# Designing a minibinder for a nitrogen regulatory IIA protein

The target is a PTS system nitrogen regulatory IIA protein from Planctomycetota, and the sequence used may be just one domain of it.

Target sequence: MKLTELVTRESVVEDIQSTDKKGALREVAEALRAARKPTAFKAADVLEALLKREKMGTTGMGGGVALPHAKVEGLSGLYGAFGRSKAGVEYGAVDGERVHVMFMILSPPSEANAHLAALKRLSAGIRLPNMLKFLRAAKGAKEIWDLLREMDETVGA

Starting binder, 66 residues: SQEQKARNAKIFEKLAKKLRYYASLPDTEKNRAIIQELFKKMAKVAKGDRELINALVVYFVEENAQ

Predicted complex (target, then binder):
């Protein structure tokens, strides 16, 4: 599954305003929901699932990146959102550094293989030379989106 | 230095072996805490080393995909 099928232009948050973990997750979850039909899930339910998952171990992987994810009942497929924070989020990442780039993934519990495949594709994309630097320095949502397309074209090749 | 890079790679691999072991155990609060501590140590050892950071990303994604 391509990153640009998982994340839509409408689910890109170009600058997360909150500097705490819960606030940042709320902002990106609200953007994710707003980019989808409202009858599938509520942003508050998504936030609750994400925070419950975070208690099992931080999804802040280090290097300024977090991969928040949760399994949510009733979803018809995988939904994604992207968030960038210029100031950085106090996320509790494994390296103790602030998080500036956040890829959020929601999946139905029955889609464990697709969930793993999406995370592996994200991993390959964020390991591209300078990709995280470009995402952090992006001037707006359009440039972020163009970078996500570039990730798909490069990883998919 | 090259000697320090080699030492860090050995330390990282030792930590990664422990990570794989605890990842194979039942998903308990105790085992999750140990896994999280291992990730913190691996991140510290990998700092400034692109190859080790890339390896850390792979381990992190595979463990957190559950």
């Amino acid at each position: 599954m391509k990153l640009t099928e998982l994340v839509t232009r409408e689910s890109v948050v170009e600058d997360i305003q909150s500097t705490d973990k819960k606030g940042a997750l709320r902002e990106v979850a609200e953007a994710l929901r707003a980019a989808r039909k409202p009858t599938a899930f509520k942003a508050a339910d998504v936030l609750e699932a994400l925070l419950k998952r975070e208690k099992m171990g931080t999804t802040g992987m280090g290097g300024g990146v977090a991969l928040p994810h949760a399994k949510v009942e009733g979803l018809s497929g995988l939904y994604g959102a992207f968030g960038r924070s210029k100031a950085g989020v106090e996320y509790g990442a494994v390296d103790g550094e602030r998080v500036h780039v956040m890829f959020m993934i929601l999946s139905p519990p029955s889609e464990a293989n697709a969930h793993l495949a999406a995370l592996k594709r994200l991993s390959a994309g964020i390991r591209l030379p300078n990709m995280l630097k470009f995402l952090r320095a992006a001037k707006g949502a359009k440039e972020i989106w163009d970078l996500l397309r570039e990730m798909d074209e490069t990883v998919g090749a | 230095s090259q000697e320090q890079k080699a030492r860090n790679a050995k330390i990282f691999e030792k930590l990664a072996k422990k990570l794989r072991y605890y990842a194979s155990l039942p998903d308990t609060e105790k085992n999750r805490a140990i896994i999280q501590e291992l990730f913190k140590k691996m991140a510290k050892v990998a700092k400034g080393d692109r190859e080790l950071i890339n390896a850390l990303v792979v381990y992190f994604v595979e463990e957190n995909a559950q």

The target's site includes a glycine-rich loop from G57 to G63, a second loop bearing V94 and D95, the strand residue H69, and helical surfaces at R53 and M56 and from L116 to R127. The binder meets it with its second and third helices.

All structures here are computed, and the binding outcomes are predictions drawn from them rather than measurements. Each step mutates the running best and is compared with it.

## Step 1: S1->G, L56->Y, N64->Q

Binder S1 lies in a loop with no steady target contact. On helix 3, L56 grazes target M61, while N64 hydrogen-bonds to target R53 and, through backbone, to H69.

The modelled interface improves, and this design becomes the running best. Y56 packs against target M61 and hydrogen-bonds to its backbone; Q64 keeps the old bonds and adds packing on H69. G1 stays free, and helix 2 loses some contact with target T58 and V94. The longer reach of tyrosine and glutamine probably helps, though their contributions cannot be separated.

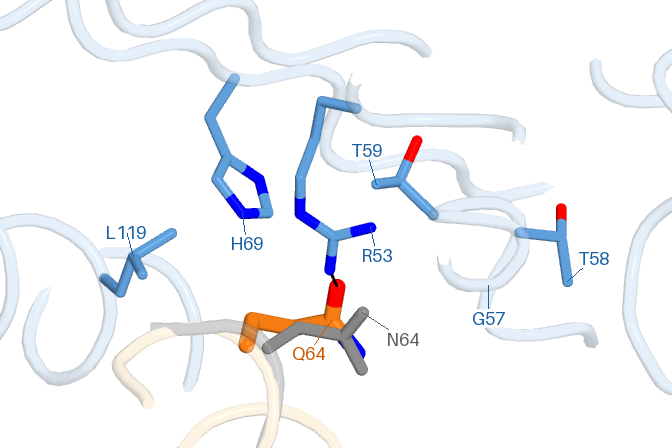
N64->Q near target R53, T58 and H69, with the old side chain gray, the new one orange and target residues blue. The close-ups each come from a single predicted structure, whose polar contacts are dashed; the description keeps to bonds found in a majority of the models.

## Step 2: N54->T, V57->I, Q64->R

On helix 3, N54 rests on target R127, V57 on M61, S123 and R127, and Q64 links R53 with H69.

This variant ranks lower. T54 and I57 keep the same partners. R64 finds target G57 and the T58 backbone, but stops packing on H69 and brings a positive charge close to R53. Repulsion is a plausible cost.

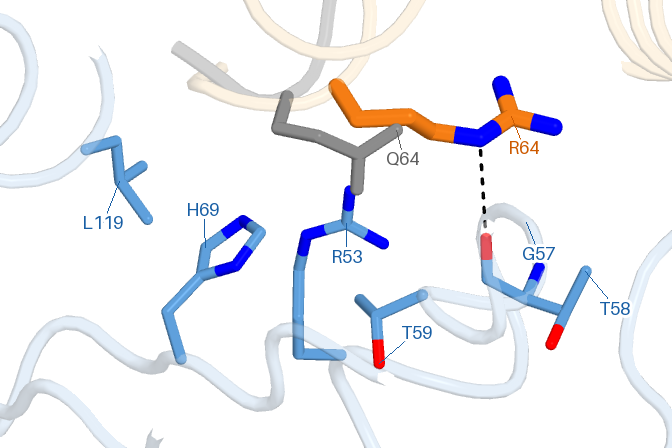
Q64->R beside target R53, G57, T58 and H69.

## Step 3: K30->E

K30, on helix 2, makes no lasting contact with the target.

The ranking is essentially unchanged, and the running best keeps its lysine. E30 is equally uninvolved, which probably explains why reversing the charge matters so little.

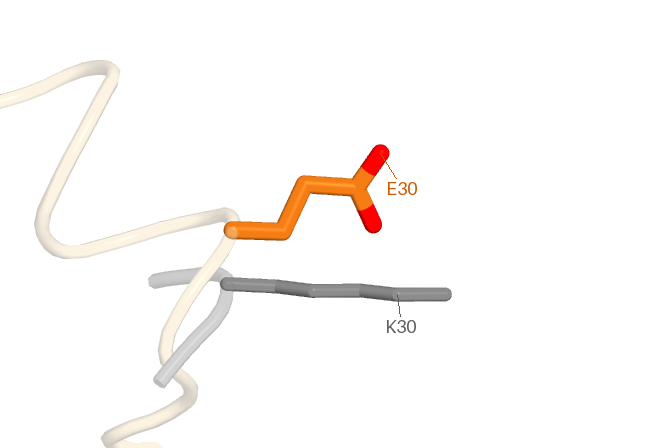
K30->E, with no target residue close enough to draw.

## Step 4: D27->A, R32->Q, N54->Q

The binder's loop residue D27 brushes target M56, and R32 on helix 2 packs against it. N54 lies on target R127.

Together, the mutations are expected to reduce affinity. A27 loses its contact, Q32 and Q54 only graze their partners, and binder V57 slips off target S123. Several small packing losses may be adding up.

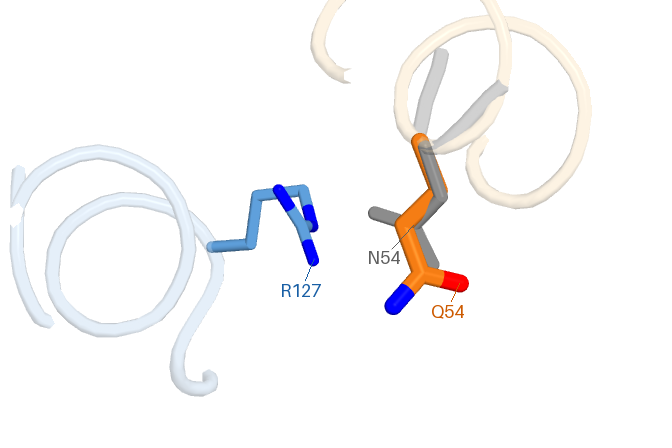
N54->Q next to target R127.

## Step 5: R50->E, E62->D, Q64->F

Binder R50 lightly touches target R127 and P129, and E62 lightly touches K120. Q64 hydrogen-bonds to target R53 and H69.

The modelled interface deteriorates sharply, even though D62 forms a salt bridge with target K120. E50 only skims R127. F64 packs on R53 and G57 and has backbone hydrogen bonds, but its ring cannot replace glutamine's polar bond to R53. That loss may contribute, and the new salt bridge does not rescue the combination.

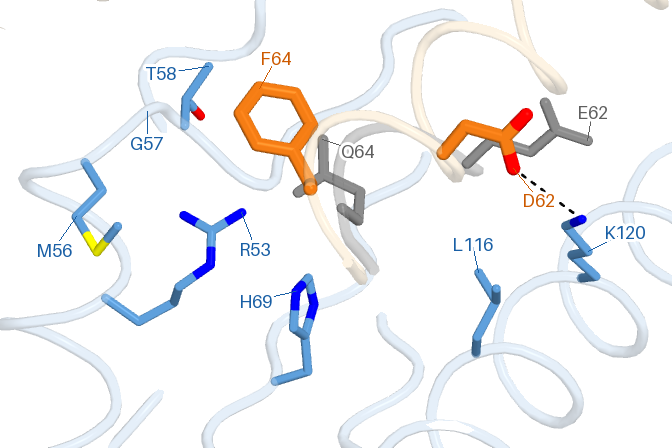
Q64->F and E62->D, with target R53, G57, H69 and K120.

## Step 6: F60->I

F60, on helix 3, lies against T59 and M61 in the target's glycine-rich loop.

This mutation alone ranks far lower, and the binder can no longer be placed with confidence. Isoleucine is also hydrophobic, so shape is the likely issue: a flat ring can cover a loop in a way that a shorter, branched side chain cannot.

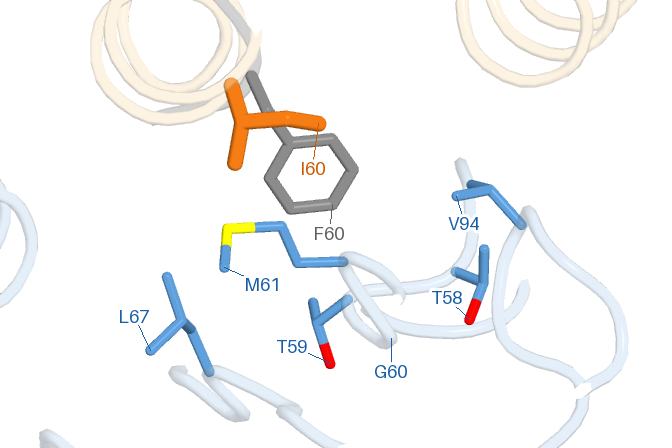
F60->I, laid onto the earlier design's pose, near target T59, G60 and M61.

## Step 7: E62->R, Q64->M, A65->L

Near the end of helix 3, E62 grazes target K120, Q64 engages R53 and H69, and A65 sits on L116.

The design ranks lower despite broader packing. L65 reaches target H69, H115 and L116, M64 lies on R53, G57 and H69, and binder I53 picks up R127. However, R62, resting on L116, puts a like charge near K120, and methionine has no amide to offer R53. These polar costs may outweigh the added contact.

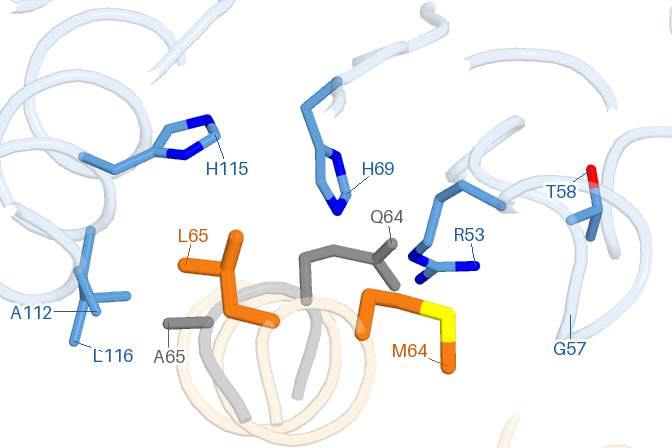
Q64->M and A65->L among target R53, H69, H115 and L116.

## Step 8: A9->R, F39->L, I53->F

Neither A9 on helix 1 nor I53 on helix 3 touches the target steadily. F39, on helix 2, packs on target V94.

These mutations are expected to enhance affinity, and all three enter the running best. F53 reaches target G63, and binder F60 gains contact with G60. R9 stays clear of the target, while L39 only brushes V94. Better coverage of the glycine-rich loop is the likeliest explanation, since glycines leave backbone exposed for a ring to lie on, but F53 is not tested alone.

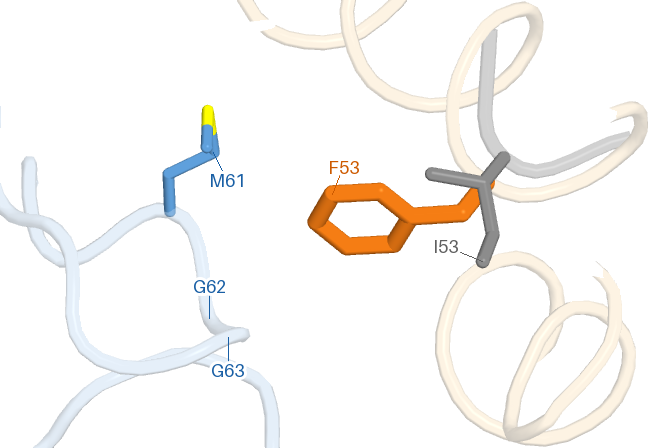
I53->F beside target M61, G62 and G63.

## Step 9: V58->K, V61->Y, Q64->E

Binder V58 packs on target R127, V61 on L119 and S123, and Q64 bonds to R53 and H69.

The variant ranks far lower and has no reliable pose, leaving no contacts to interpret. Lysine might repel target R127, or tyrosine might crowd the space that valine fills. Glutamate could in principle suit R53, so its part is unclear.

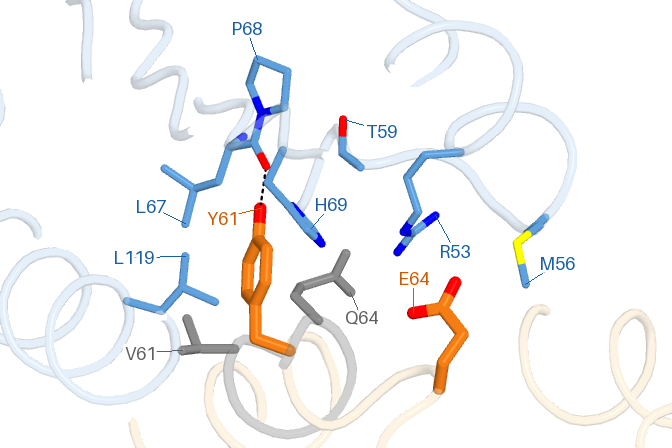
V61->Y and Q64->E, with target R53, L67, H69 and L119.

## Step 10: L39->Y, F60->L, E62->K

Binder L39 skims target V94, and F60 covers T59, G60, M61 and V94. In the running best, E62 now forms a salt bridge with target K120.

A large reduction in affinity is predicted, and the binder's placement becomes uncertain. Losing the ring at 60 echoes step 6, while K62 would replace attraction to K120 with repulsion. Either could matter, as could Y39.

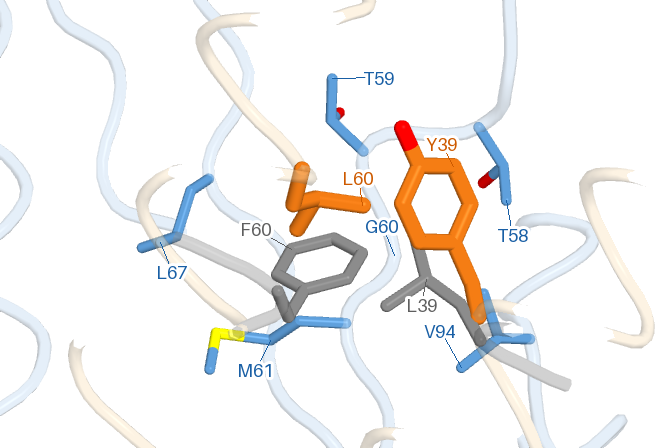
F60->L and L39->Y near target T59, G60, M61 and V94.

## Step 11: R32->I, L39->K, V57->E

Binder R32 rests on target M56, L39 grazes V94, and V57 nestles among M61, S123 and R127.

The modelled interface deteriorates severely. I32 and K39 pack on M56 and V94 respectively, and binder D27 and Q64 gain contacts. But E57 loses target S123 without forming a salt bridge to R127, and binder F53 leaves G63. Placing charges against the nonpolar M61 and V94 is probably costly.

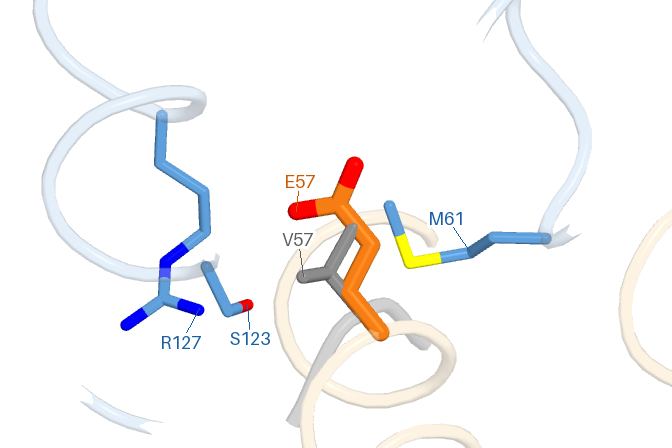
V57->E among target M61, S123 and R127.

## Step 12: A43->V

A43, on helix 2, makes only glancing contact with target V94.

The design ranks higher and becomes the running best. V43 packs on target D95, although binder Q64 loses its backbone hydrogen bond to H69. As the only mutation, valine earns the credit, probably by filling a little space beside this loop.

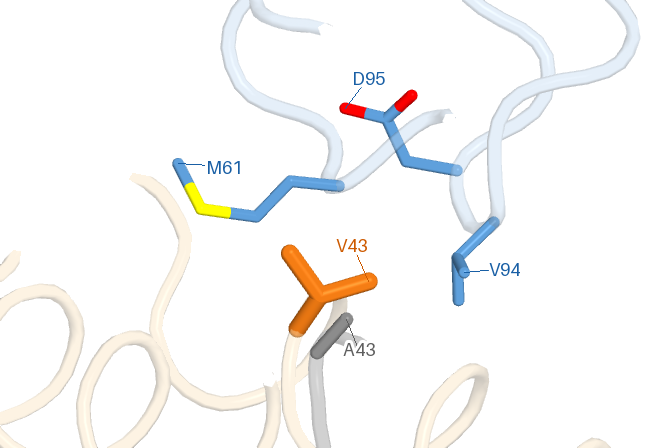
A43->V near target M61, V94 and D95.

## Step 13: F53->Y, Y56->F, F60->I

These binder aromatics all touch target M61. F53 also covers G63, Y56 bonds to the M61 backbone, and F60 spans T59, G60 and V94.

The result ranks far lower. Y53 trades its packing for a hydrogen bond to the target G62 backbone. F56, lacking a hydroxyl, shifts to V94, and I60 keeps only M61 and V94. Elsewhere, new contacts appear, but binder V58 leaves R127 and Q64 exchanges its bond to R53 for backbone bonds. Given step 6, I60 could explain much of the decline.

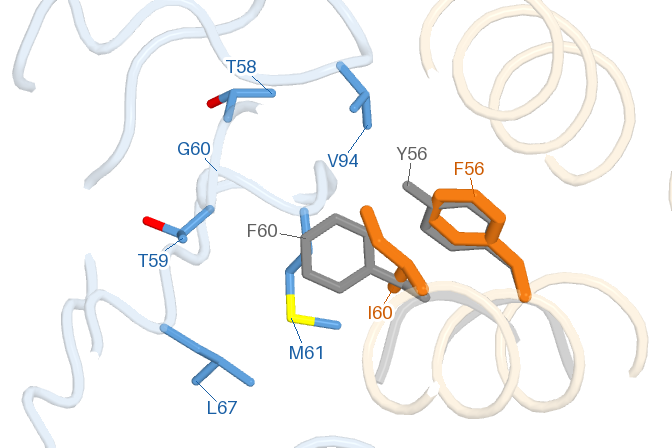
F60->I and Y56->F beside target T59, G60, M61 and V94.

## Step 14: R50->E, Y56->N, F60->I

Binder R50 packs on target P129, while Y56 and F60 lie against the glycine-rich loop around M61.

Affinity is expected to fall steeply, and no dependable pose emerges. Asparagine is probably too short to stand in for tyrosine, but I60 already has such an effect alone, so little can be learned about N56 or E50.

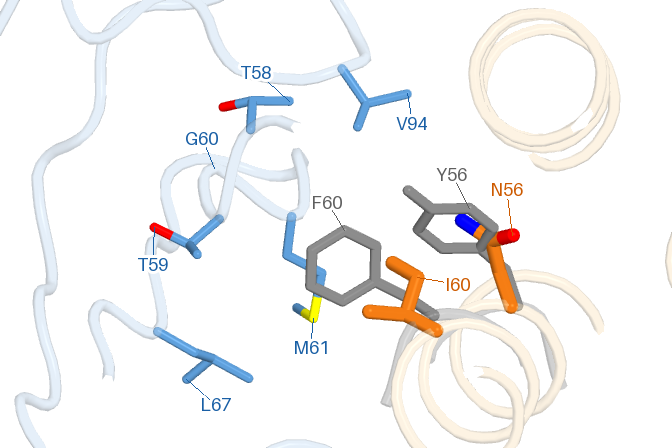
F60->I and Y56->N, laid onto the earlier design's pose, near target T59, G60, M61 and V94.

## Step 15: F60->P

Binder F60 spreads across target T59, G60, M61 and V94.

With proline, the design ranks far lower and its position on the target is unresolved. Proline removes the aromatic surface and cannot donate a backbone hydrogen bond, so it may also distort helix 3.

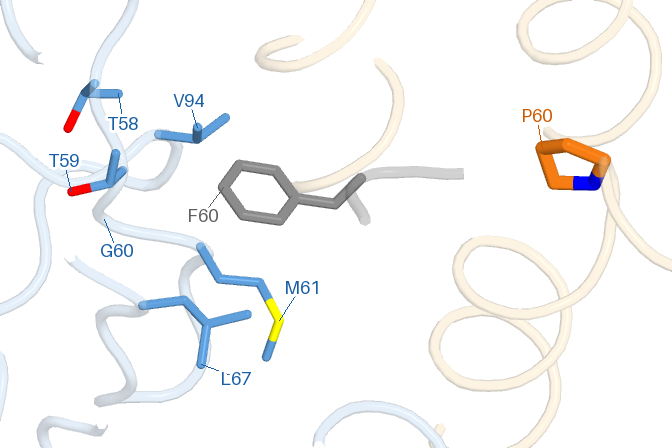
F60->P, laid onto the earlier design's pose, near target T59, G60, M61 and V94.

## Step 16: V57->I, F60->H, Q64->D

Binder V57 contacts target M61, S123 and R127, and F60 covers the loop around G60. Q64 bonds to target R53 and packs on H69.

The modelled interface deteriorates. I57 adds target I126, and D64 makes a salt bridge with R53 while staying on H69. H60 keeps M61 and bonds to the T58 backbone, but loses T59, G60 and V94. Its smaller, polar ring may be a partial substitute for phenylalanine, since the decline is milder than with other replacements at 60, though the accompanying mutations blur that comparison.

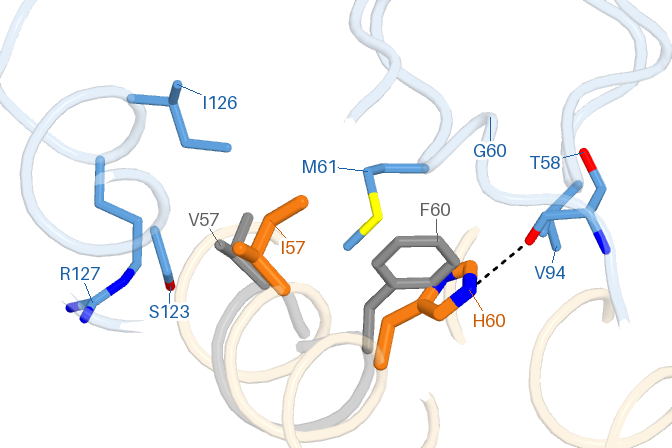
F60->H and V57->I, with target T58, M61, S123, I126 and R127.

## Step 17: V58->I, V61->A, Q64->K

Binder V58 lies on target R127, V61 fits against L119, K120 and S123, and Q64 engages R53 and H69.

This combination ranks far lower. I58 stays on R127, but A61 only skims L119 and S123. K64 makes backbone bonds with T58 and H69 while placing positive charge near R53. Lost packing and repulsion probably outweigh a new salt bridge from binder K47 to target E97.

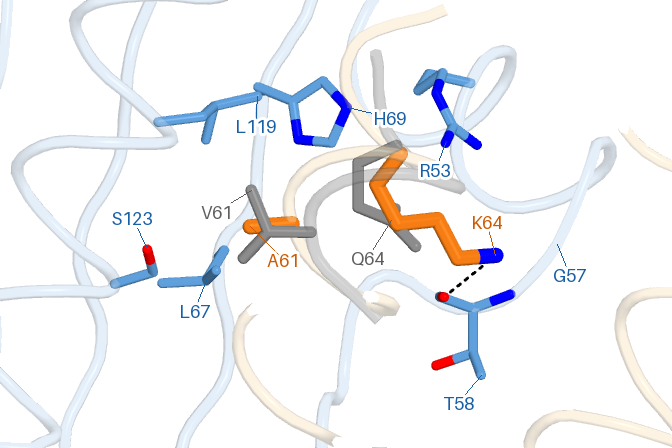
Q64->K and V61->A, with target R53, T58, H69, L119 and S123.

## The overall best design

The design from step 12 is the overall best. It carries S1->G, A9->R, F39->L, A43->V, I53->F, L56->Y and N64->Q, ranks far higher than the start, and has a confidently predicted interface.

Final sequence: GQEQKARNRKIFEKLAKKLRYYASLPDTEKNRAIIQELLKKMVKVAKGDRELFNAYVVYFVEEQAQ

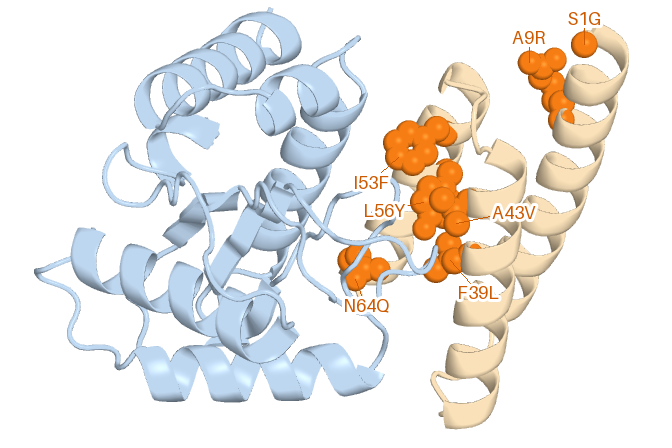
The final complex, with the target pale blue, the binder pale orange and side chains that differ from the start as orange spheres.

## What this target wants from a binder

The predictions favor aromatic coverage of the target's glycine-rich loop. Phenylalanine at binder position 60 has the clearest support, as every design replacing it ranks lower. F53 and Y56 extend that coverage around target M61, with tyrosine also bonding to its backbone, although both arrive alongside other mutations.

Compact nonpolar side chains appear to suit the neighboring surfaces: V57, V58 and V61 against the target helix bearing L119 to R127, and A65 on L116. Valine at 43, against target D95, is favored over alanine in a direct comparison. Binder R32, Q36, R50 and N54 supply further packing around the edges.

For polar contacts, the models favor glutamine at 64, between target R53 and H69, and retain glutamate at 62 opposite K120. Combined mutations suggest avoiding positive charge at either position, a charge at 57, and much larger or smaller residues at 61. An added salt bridge or broader contact does not by itself promise better predicted affinity, particularly when the packing around target M61 is disturbed.